Researcher: The target is a nuclear transport factor 2 family protein from Microbacteriaceae.

Target sequence: MTYTHEELSTIAEIRDLQERYCRGIDRADADILRSVYWEDAQDEHGVFRGDREEYVAWVIPVVRERFAVLQHVLGQTHAEIDGDFAYAETYFVQHSLRPDGVTYASPGRYIDRLERRNGEWRILERQTLMSFFYATATADTEKQAAAGFPVGCMDREDASYVRGPLLQERAPVL

Starting minibinder sequence: MTQEELDALEKEAESMKLDDPATGEKLLEIVIKLMKNGEKERRIKFNPYWHEVAGFLEKNGVHPIIQV

The two are predicted to dock like this:
């Protein structure tokens, strides 16, 4: 046993931050993105470098304009805690559907330095590393639509924001 | 990168016309250097310009790889 209860709680909170980042980025949700960074945090994402508000201002139009669907899948996170600082390495794959129908995937890693302030952990520094990318064939959006599944939204209309009953029948009830 | 180098790149970017894909690709490269190596004031100036240049390239069939 090498972890204290507090260390386990911190590791869970760090993982939650990374999952919330993905929720925010995949849905172009500026409020969620702000919530995972300190206001003075620095982010480096390939072509971009700047603070939290600069990142939000730059990335939200990118996500809304350059993707029809964006989906981040997180792999493993390794975190090392050092008092009020922590260091995390998180593997991810970004799956991308362009508005013209081309798909690609880009595996990468988030290299994070996190800080605890007043009992709350957030990202203080992030460097995003691209491992590689590959393009695939054009998505078969006609077959996807014909399958009858509800589609997600890259905004707050996405089903993941619903609280209360998710399913309802067509009728005068409810 | 020095301030003189950044000033020179900025002058070059401001002199270029976004009228064909080859010029657009060159301009995007310069804008990226300004965004990554510039101080905050320069980054703020050129972040929106990245969107404009990338949008032009995409309309002309040139798609930057984007990871976020």
């Amino acid at each position: 046993m090498t972890y204290t209860h507090e260390e386990l709680s911190t590791i869970a909170e760090i993982r939650d931050l990374q999952e919330r980042y993905c929720r925010g980025i995949d849905r172009a949700d500026a409020d969620i993105l702000r919530s995972v960074y300190w206001e003075d945090a620095q982010d480096e994402h390939g072509v971009f470098r700047g603070d939290r508000e600069e990142y939000v201002a730059w990335v939200i139009p990118v996500v809304r304009e350059r993707f029809a669907v964006l989906q981040h899948v997180l792999g493993q996170t390794h975190a090392e805690i050092d008092g009020d600082f922590a260091y995390a390495e998180t593997y991810f794959v970004q799956h991308s559907l362009r508005p013209d129908g081309v798909t690609y995937a880009s595996p990468g890693r988030y290299i994070d330095r996190l800080e605890r302030r007043n009992g709350e952990w957030r990202i203080l520094e992030r460097q995003t590393l691209m491992s590689f990318f590959y393009a695939t064939a054009t998505a078969d959006t006609e077959k996807q639509a014909a399958a009858g599944f509800p589609v997600g939204c890259m905004d707050r209309e996405d089903a993941s924001y619903v609280r209360g009953p998710l399913l309802q029948e067509r009728a005068p009830v409810l | 990168m020095t301030q003189e180098e950044l000033d020179a790149l900025e002058k070059e970017a401001e002199s270029m016309k976004l009228d064909d894909p080859a010029t657009g690709e060159k301009l995007l490269e310069i804008v990226i250097k300004l965004m990554k190596n510039g101080e905050k004031e320069r980054r703020i100036k050129f972040n929106p310009y990245w969107h404009e240049v990338a949008g032009f390239l995409e309309k002309n069939g040139v798609h930057p790889i984007i990871q976020v």

Modeller: All structures and outcomes here are computed predictions, not measurements.

Researcher: Does the E58D mutant lose or gain affinity relative to the starting design?

Modeller: Neither gain nor loss is predicted. Binder E58, in helix 3, lies against target R66 and forms a salt bridge with it. The shorter aspartate gives up the packing but keeps the bridge, suggesting that charge matters more than reach. The starting sequence remains the working design.

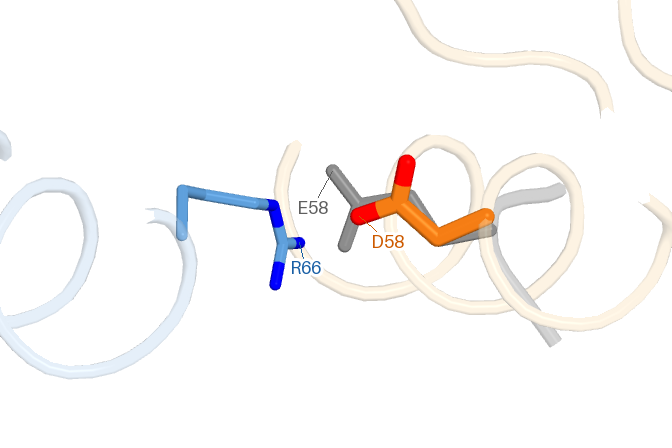
E58D beside target R66, with the old side chain in gray, the new one in orange and target residues in blue. Only one of the repeated predictions is pictured each time, with dashes for its possible hydrogen bonds; only those that persist from model to model count as bonds in the text.

Researcher: Would V68Y be preferred over the working design for engaging the target?

Modeller: No, the working design is predicted to bind far better. The binder's terminal V68 nestles against target I25 and V59, while its backbone hydrogen-bonds to target Y21, H45, Q94 and Y110. The mutant cannot be placed reliably. Tyrosine is probably too bulky to fit while leaving that backbone in position.

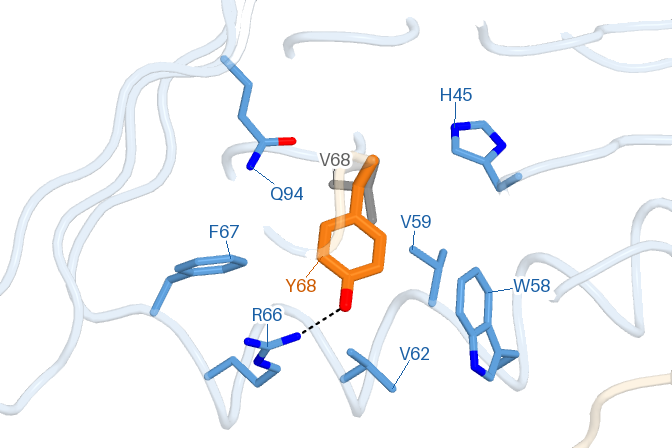
V68Y among target H45, W58, V59, V62, R66, F67 and Q94.

Researcher: Would R43A hurt how this binder sticks to the target?

Modeller: Yes, it's predicted to hurt badly. From helix 3, binder R43 hydrogen-bonds to the backbone of target R49 and forms a salt bridge with target E54. Alanine's methyl group can do neither, and no dependable bound arrangement emerges. The arginine may help anchor this end of the helix.

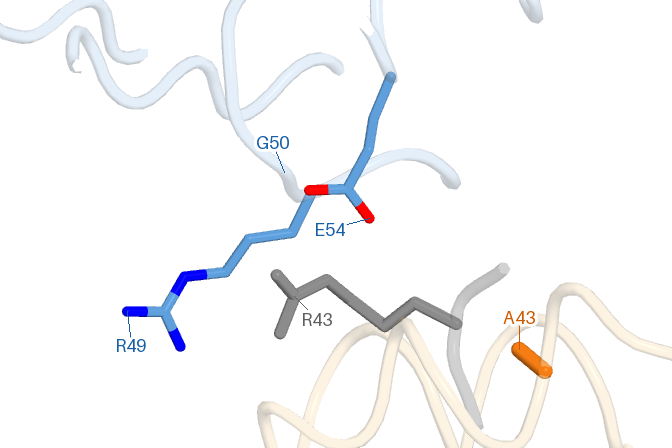
R43A laid onto the earlier design's pose, with target R49, G50 and E54.

Researcher: What would you expect N47D to do to the strength of binding, if anything?

Modeller: Probably weaken it. Binder N47 in helix 3 rests on target W58, whereas aspartate hydrogen-bonds to it. Although contacts appear elsewhere, binder M35 leaves target W58, and binder K36 loses its hydrogen bond to target G46 and its packing on V47. A negative charge may also be unwelcome so near target E54.

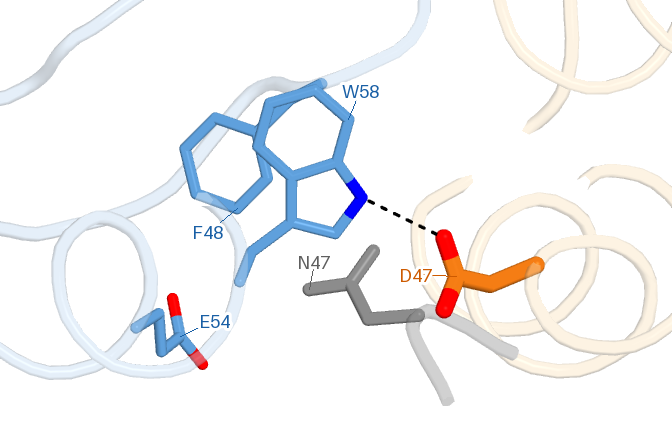
N47D with target F48, E54 and W58.

Researcher: How would I65K change the binder's engagement with the target?

Modeller: It leaves predicted engagement about the same, so the replacement is not kept. I65, in the binder's C-terminal loop, touches target M130 and F133. Lysine retains only the F133 contact, and nearby binder H63 changes partners. The hydrocarbon portion of lysine plausibly stands in for much of the isoleucine.

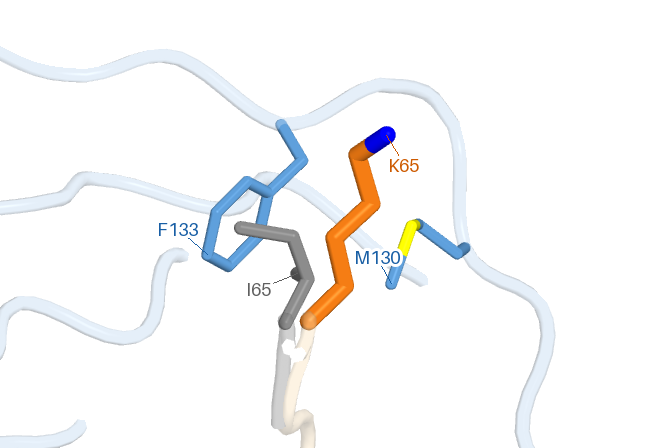
I65K beside target M130 and F133.

Researcher: Does I65G bring about stronger binding than that of the working design?

Modeller: No, predicted binding weakens. Glycine has no side chain to lay against target M130 or F133, and the mutant's position on the target is uncertain. Lost packing, a more flexible loop or both could be responsible.

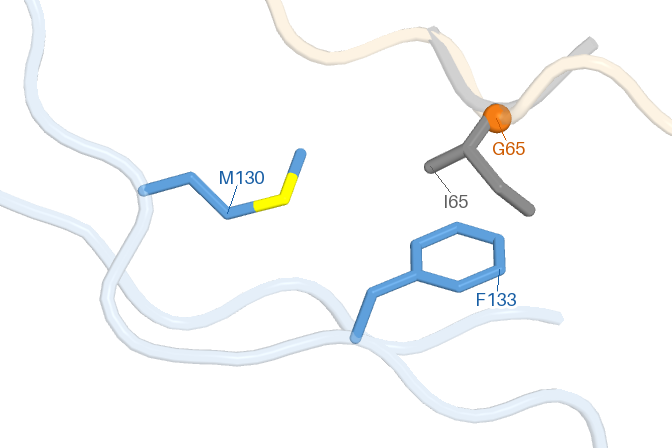
I65G with target M130 and F133.

Researcher: Does the K36H mutant lose or gain affinity?

Modeller: It gains predicted affinity and becomes the working design. Binder K36, in helix 2, contacts target G46 and V47 and hydrogen-bonds to the G46 backbone. Histidine sits against target E44 and R49, hydrogen-bonding to E44 and, through its own backbone, to R49. The backbone of binder G38 also bonds to R49, and farther away target R98 trades a hydrogen bond with binder H63 for a salt bridge with binder E58. The compact ring may let the binder settle more closely along the target's strand.

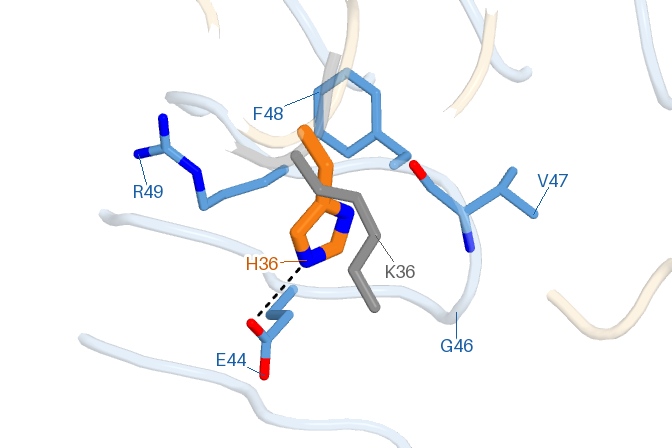
K36H with target E44, G46, V47, F48 and R49.

Researcher: Would H51F be preferred over this working design?

Modeller: No, the working design is expected to bind better. Binder H51 in helix 3 lies against target W58, P61 and V62 and hydrogen-bonds to the W58 backbone. Phenylalanine preserves the packing but cannot make that bond. Other contacts go too, including that of binder G38 with target R49, so the polar ring may help set the helix's position.

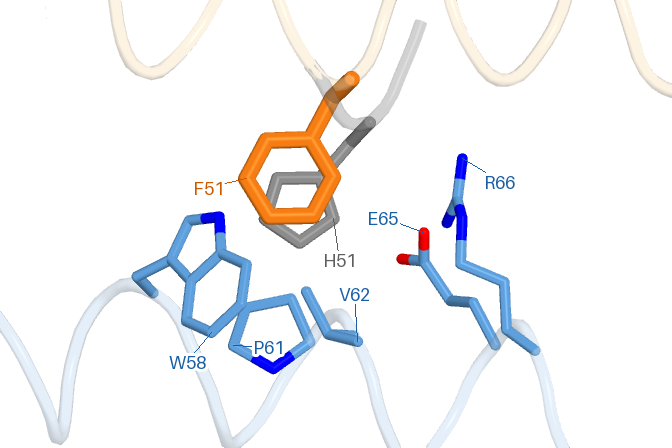
H51F with target W58, P61, V62, E65 and R66.

Researcher: Would I65W hurt the binder's hold on the target?

Modeller: Yes, it's predicted to hurt. Tryptophan keeps the loop's contact with target F133 but exchanges target M130 for Y104, and binder Q67 loses a hydrogen bond to target S106. Taken with lysine and glycine, this suggests that the position needs some side chain for packing, but that a broad ring disturbs its neighbors.

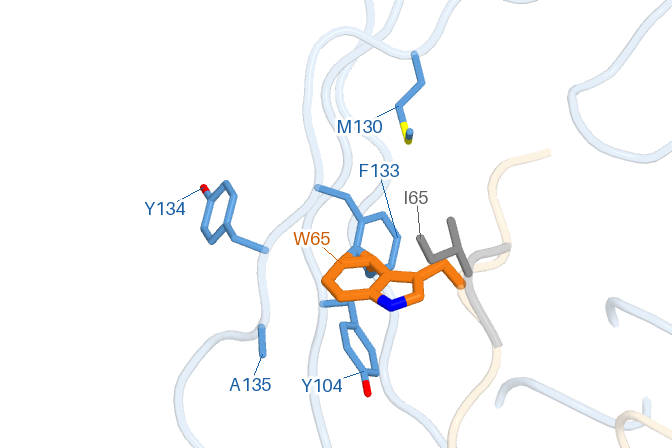
I65W with target Y104, M130, F133, Y134 and A135.

Researcher: What would you expect I66L to do to binding strength?

Modeller: Probably nothing. In the binder's terminal loop, both isomers fit against target V62, R66 and F67 and keep a backbone hydrogen bond to target Q94. The site seems indifferent to where this aliphatic side chain branches. The working design keeps I66.

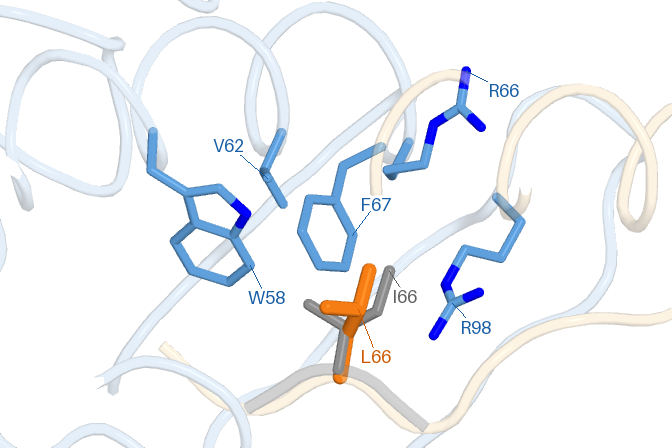
I66L with target W58, V62, R66, F67 and R98.

Researcher: How would E58H change engagement with the target?

Modeller: It greatly weakens modelled engagement. In the working design, binder E58 forms salt bridges with target R66 and R98. Histidine, which is mostly neutral, makes neither and only grazes R66, while contacts rearrange elsewhere. Since aspartate is tolerated, losing the negative charge between these arginines is the likely cause.

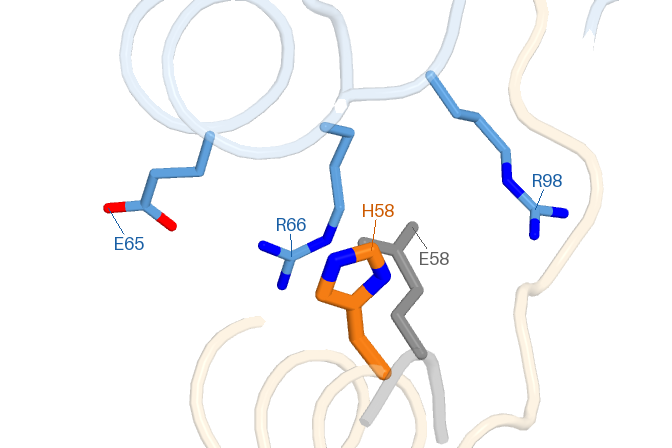
E58H with target E65, R66 and R98.

Researcher: Does R43Y bring about stronger binding?

Modeller: No, predicted binding weakens sharply. Tyrosine leans on target F48 but gives up the arginine's hydrogen bond to the target R49 backbone and its salt bridge with target E54. Binder H36 and G38 also lose their hydrogen bonds to target E44 and R49, respectively. Aromatic packing apparently cannot replace this polar network.

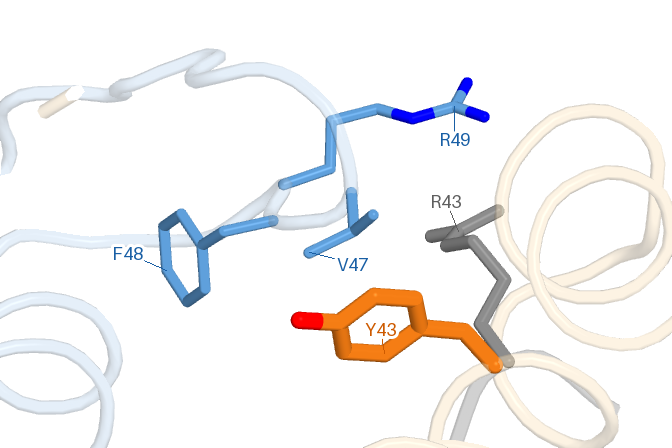
R43Y with target V47, F48 and R49, the old binder laid onto the new pose.

Researcher: Does the W50F mutant lose or gain affinity relative to the working design?

Modeller: Neither, by the prediction. Binder W50 in helix 3 covers target V47, W58 and V62 and reaches R66. Phenylalanine misses R66 but covers the same hydrophobic patch, which seems to be enough. W50 stays.

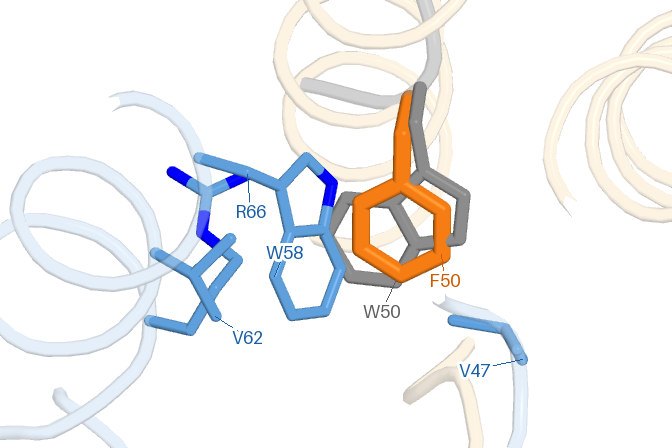
W50F with target V47, W58, V62 and R66.

Researcher: Would N47R be preferred for engaging the target?

Modeller: Yes, it is predicted to bind better, and it joins K36H in the working design. Arginine keeps the asparagine's contacts with target F48 and W58, adds packing and a salt bridge with target E54, and hydrogen-bonds to the target R49 backbone. Binder K40 and R43 give up their E54 contacts. A long, positive side chain appears to suit this spot, where aromatic surface adjoins an acid, and that fits the poorer result with aspartate.

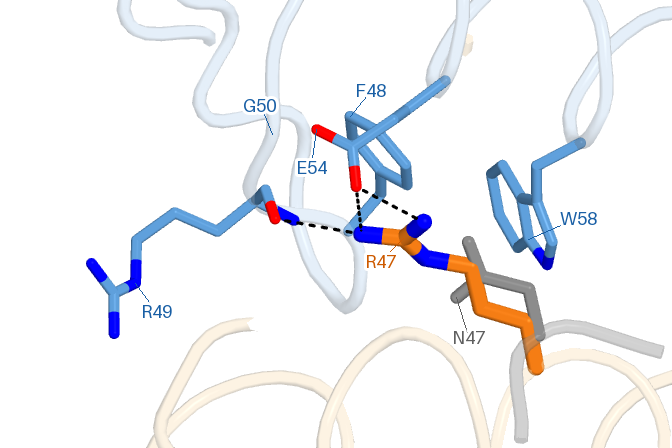
N47R with target F48, R49, G50, E54 and W58.

Researcher: Would R43W hurt how this binder sticks?

Modeller: Yes, it's predicted to hurt severely. Binder R43 now lacks the salt bridge with target E54 but still hydrogen-bonds to the backbone of target R49, despite their like charges. Tryptophan merely rests against R49. Binder H36 loses target E44, and binder M35 shifts from target W58 to F48 and R49. Neither aromatic replacement makes the backbone bond, and alanine cannot, so it may be the arginine's key contribution.

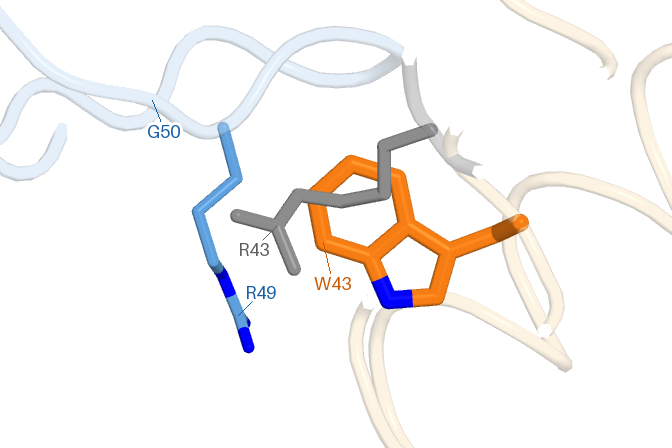
R43W with target R49 and G50.

Researcher: What would you expect from A54Y for binding strength?

Modeller: Probably weaker binding. Binder A54, in helix 3, hydrogen-bonds through its backbone to target R66. Tyrosine instead lies along R66 and hydrogen-bonds to target R98. Meanwhile, binder E58 loses its packing on R66, and binder H63 its packing on target R98 and V102. The ring may be crowding out neighbors that already serve this surface well.

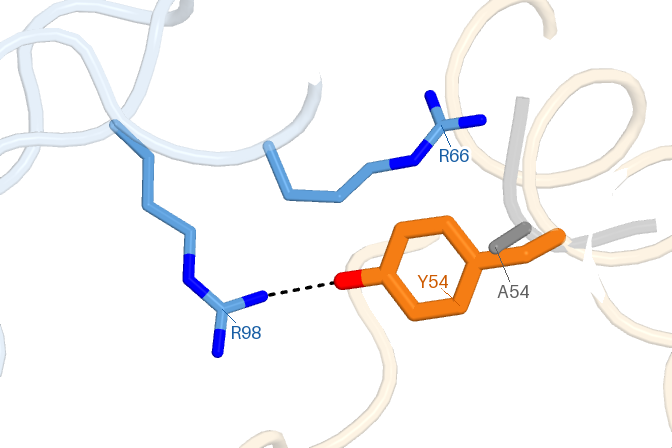
A54Y with target R66 and R98.

Researcher: How would K40M change the binder's engagement?

Modeller: It weakens computed engagement. Binder K40, early in helix 3, forms a salt bridge with target D51. Methionine is similarly long but uncharged, and only brushes target E54. Binder H51 also loses its packing against target W58. The missing charge pair is the simplest explanation.

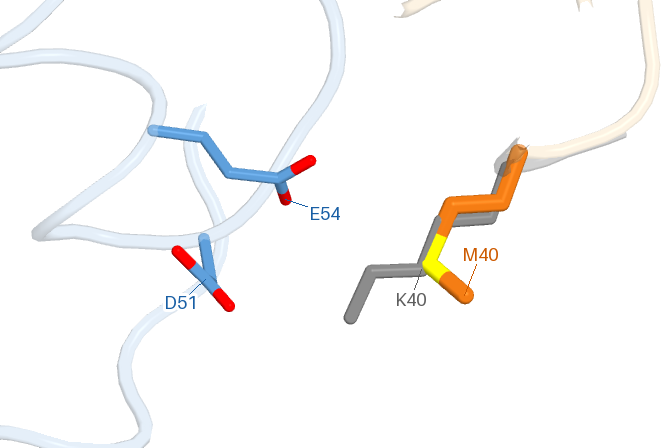
K40M with target D51 and E54.

Researcher: With H36 and R47 in the binder, does E58D bring about stronger binding?

Modeller: No, predicted binding roughly matches the working design, so E58 stays. Aspartate keeps the packing on target R66 and the salt bridges with target R66 and R98, again pointing to charge over length. Binder H36 loses its hydrogen bond to target E44, and binder K40 its bridge to target D51. The contacts don't explain why those losses carry no evident cost.

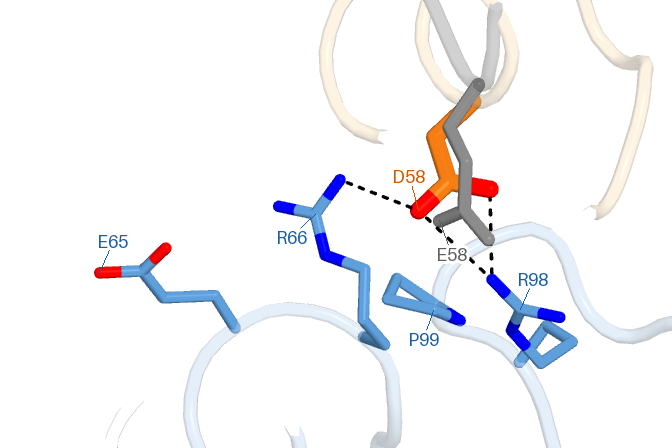
E58D with target E65, R66, R98 and P99.

Researcher: Which design comes out best overall?

Modeller: The K36H/N47R design, which is predicted to bind far better than the start and has a confidently modelled interface.

Final sequence: MTQEELDALEKEAESMKLDDPATGEKLLEIVIKLMHNGEKERRIKFRPYWHEVAGFLEKNGVHPIIQV

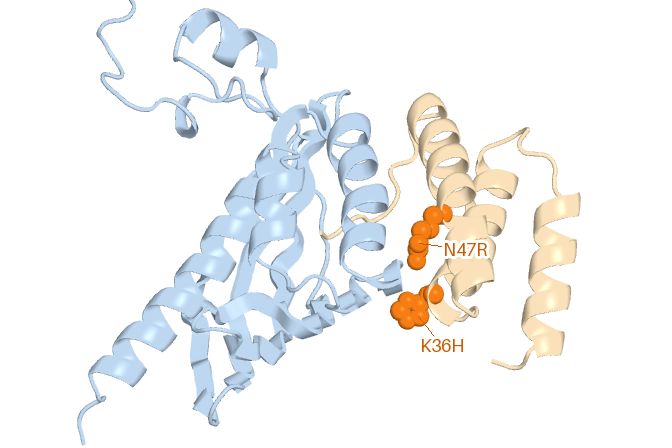
The whole final complex, with the target in pale blue, the binder in pale orange and the K36H/N47R side chains as orange spheres.

Researcher: What does this target want from a binder?

Modeller: Along the target's stretch from E44 to E54, the predictions favor a polar network: histidine at binder position 36, lysine at 40 facing target D51, and arginines at 43 and 47 reaching the backbone of target R49, with 47 also pairing with target E54.

Over target W58 and V62, they favor tryptophan or phenylalanine at binder position 50, and histidine over phenylalanine at 51. Near target R66 and R98, they favor a small residue at binder position 54 and either acid at 58. The binder's terminal loop does best with isoleucine or lysine at 65, isoleucine or leucine at 66, and a compact valine at 68, whose backbone meets the target's polar groups.

The predictions argue against alanine or aromatic rings at binder position 43, an acid at 47, removing the charge at 40 or 58, glycine at 65, and bulky rings at 54, 65 or 68.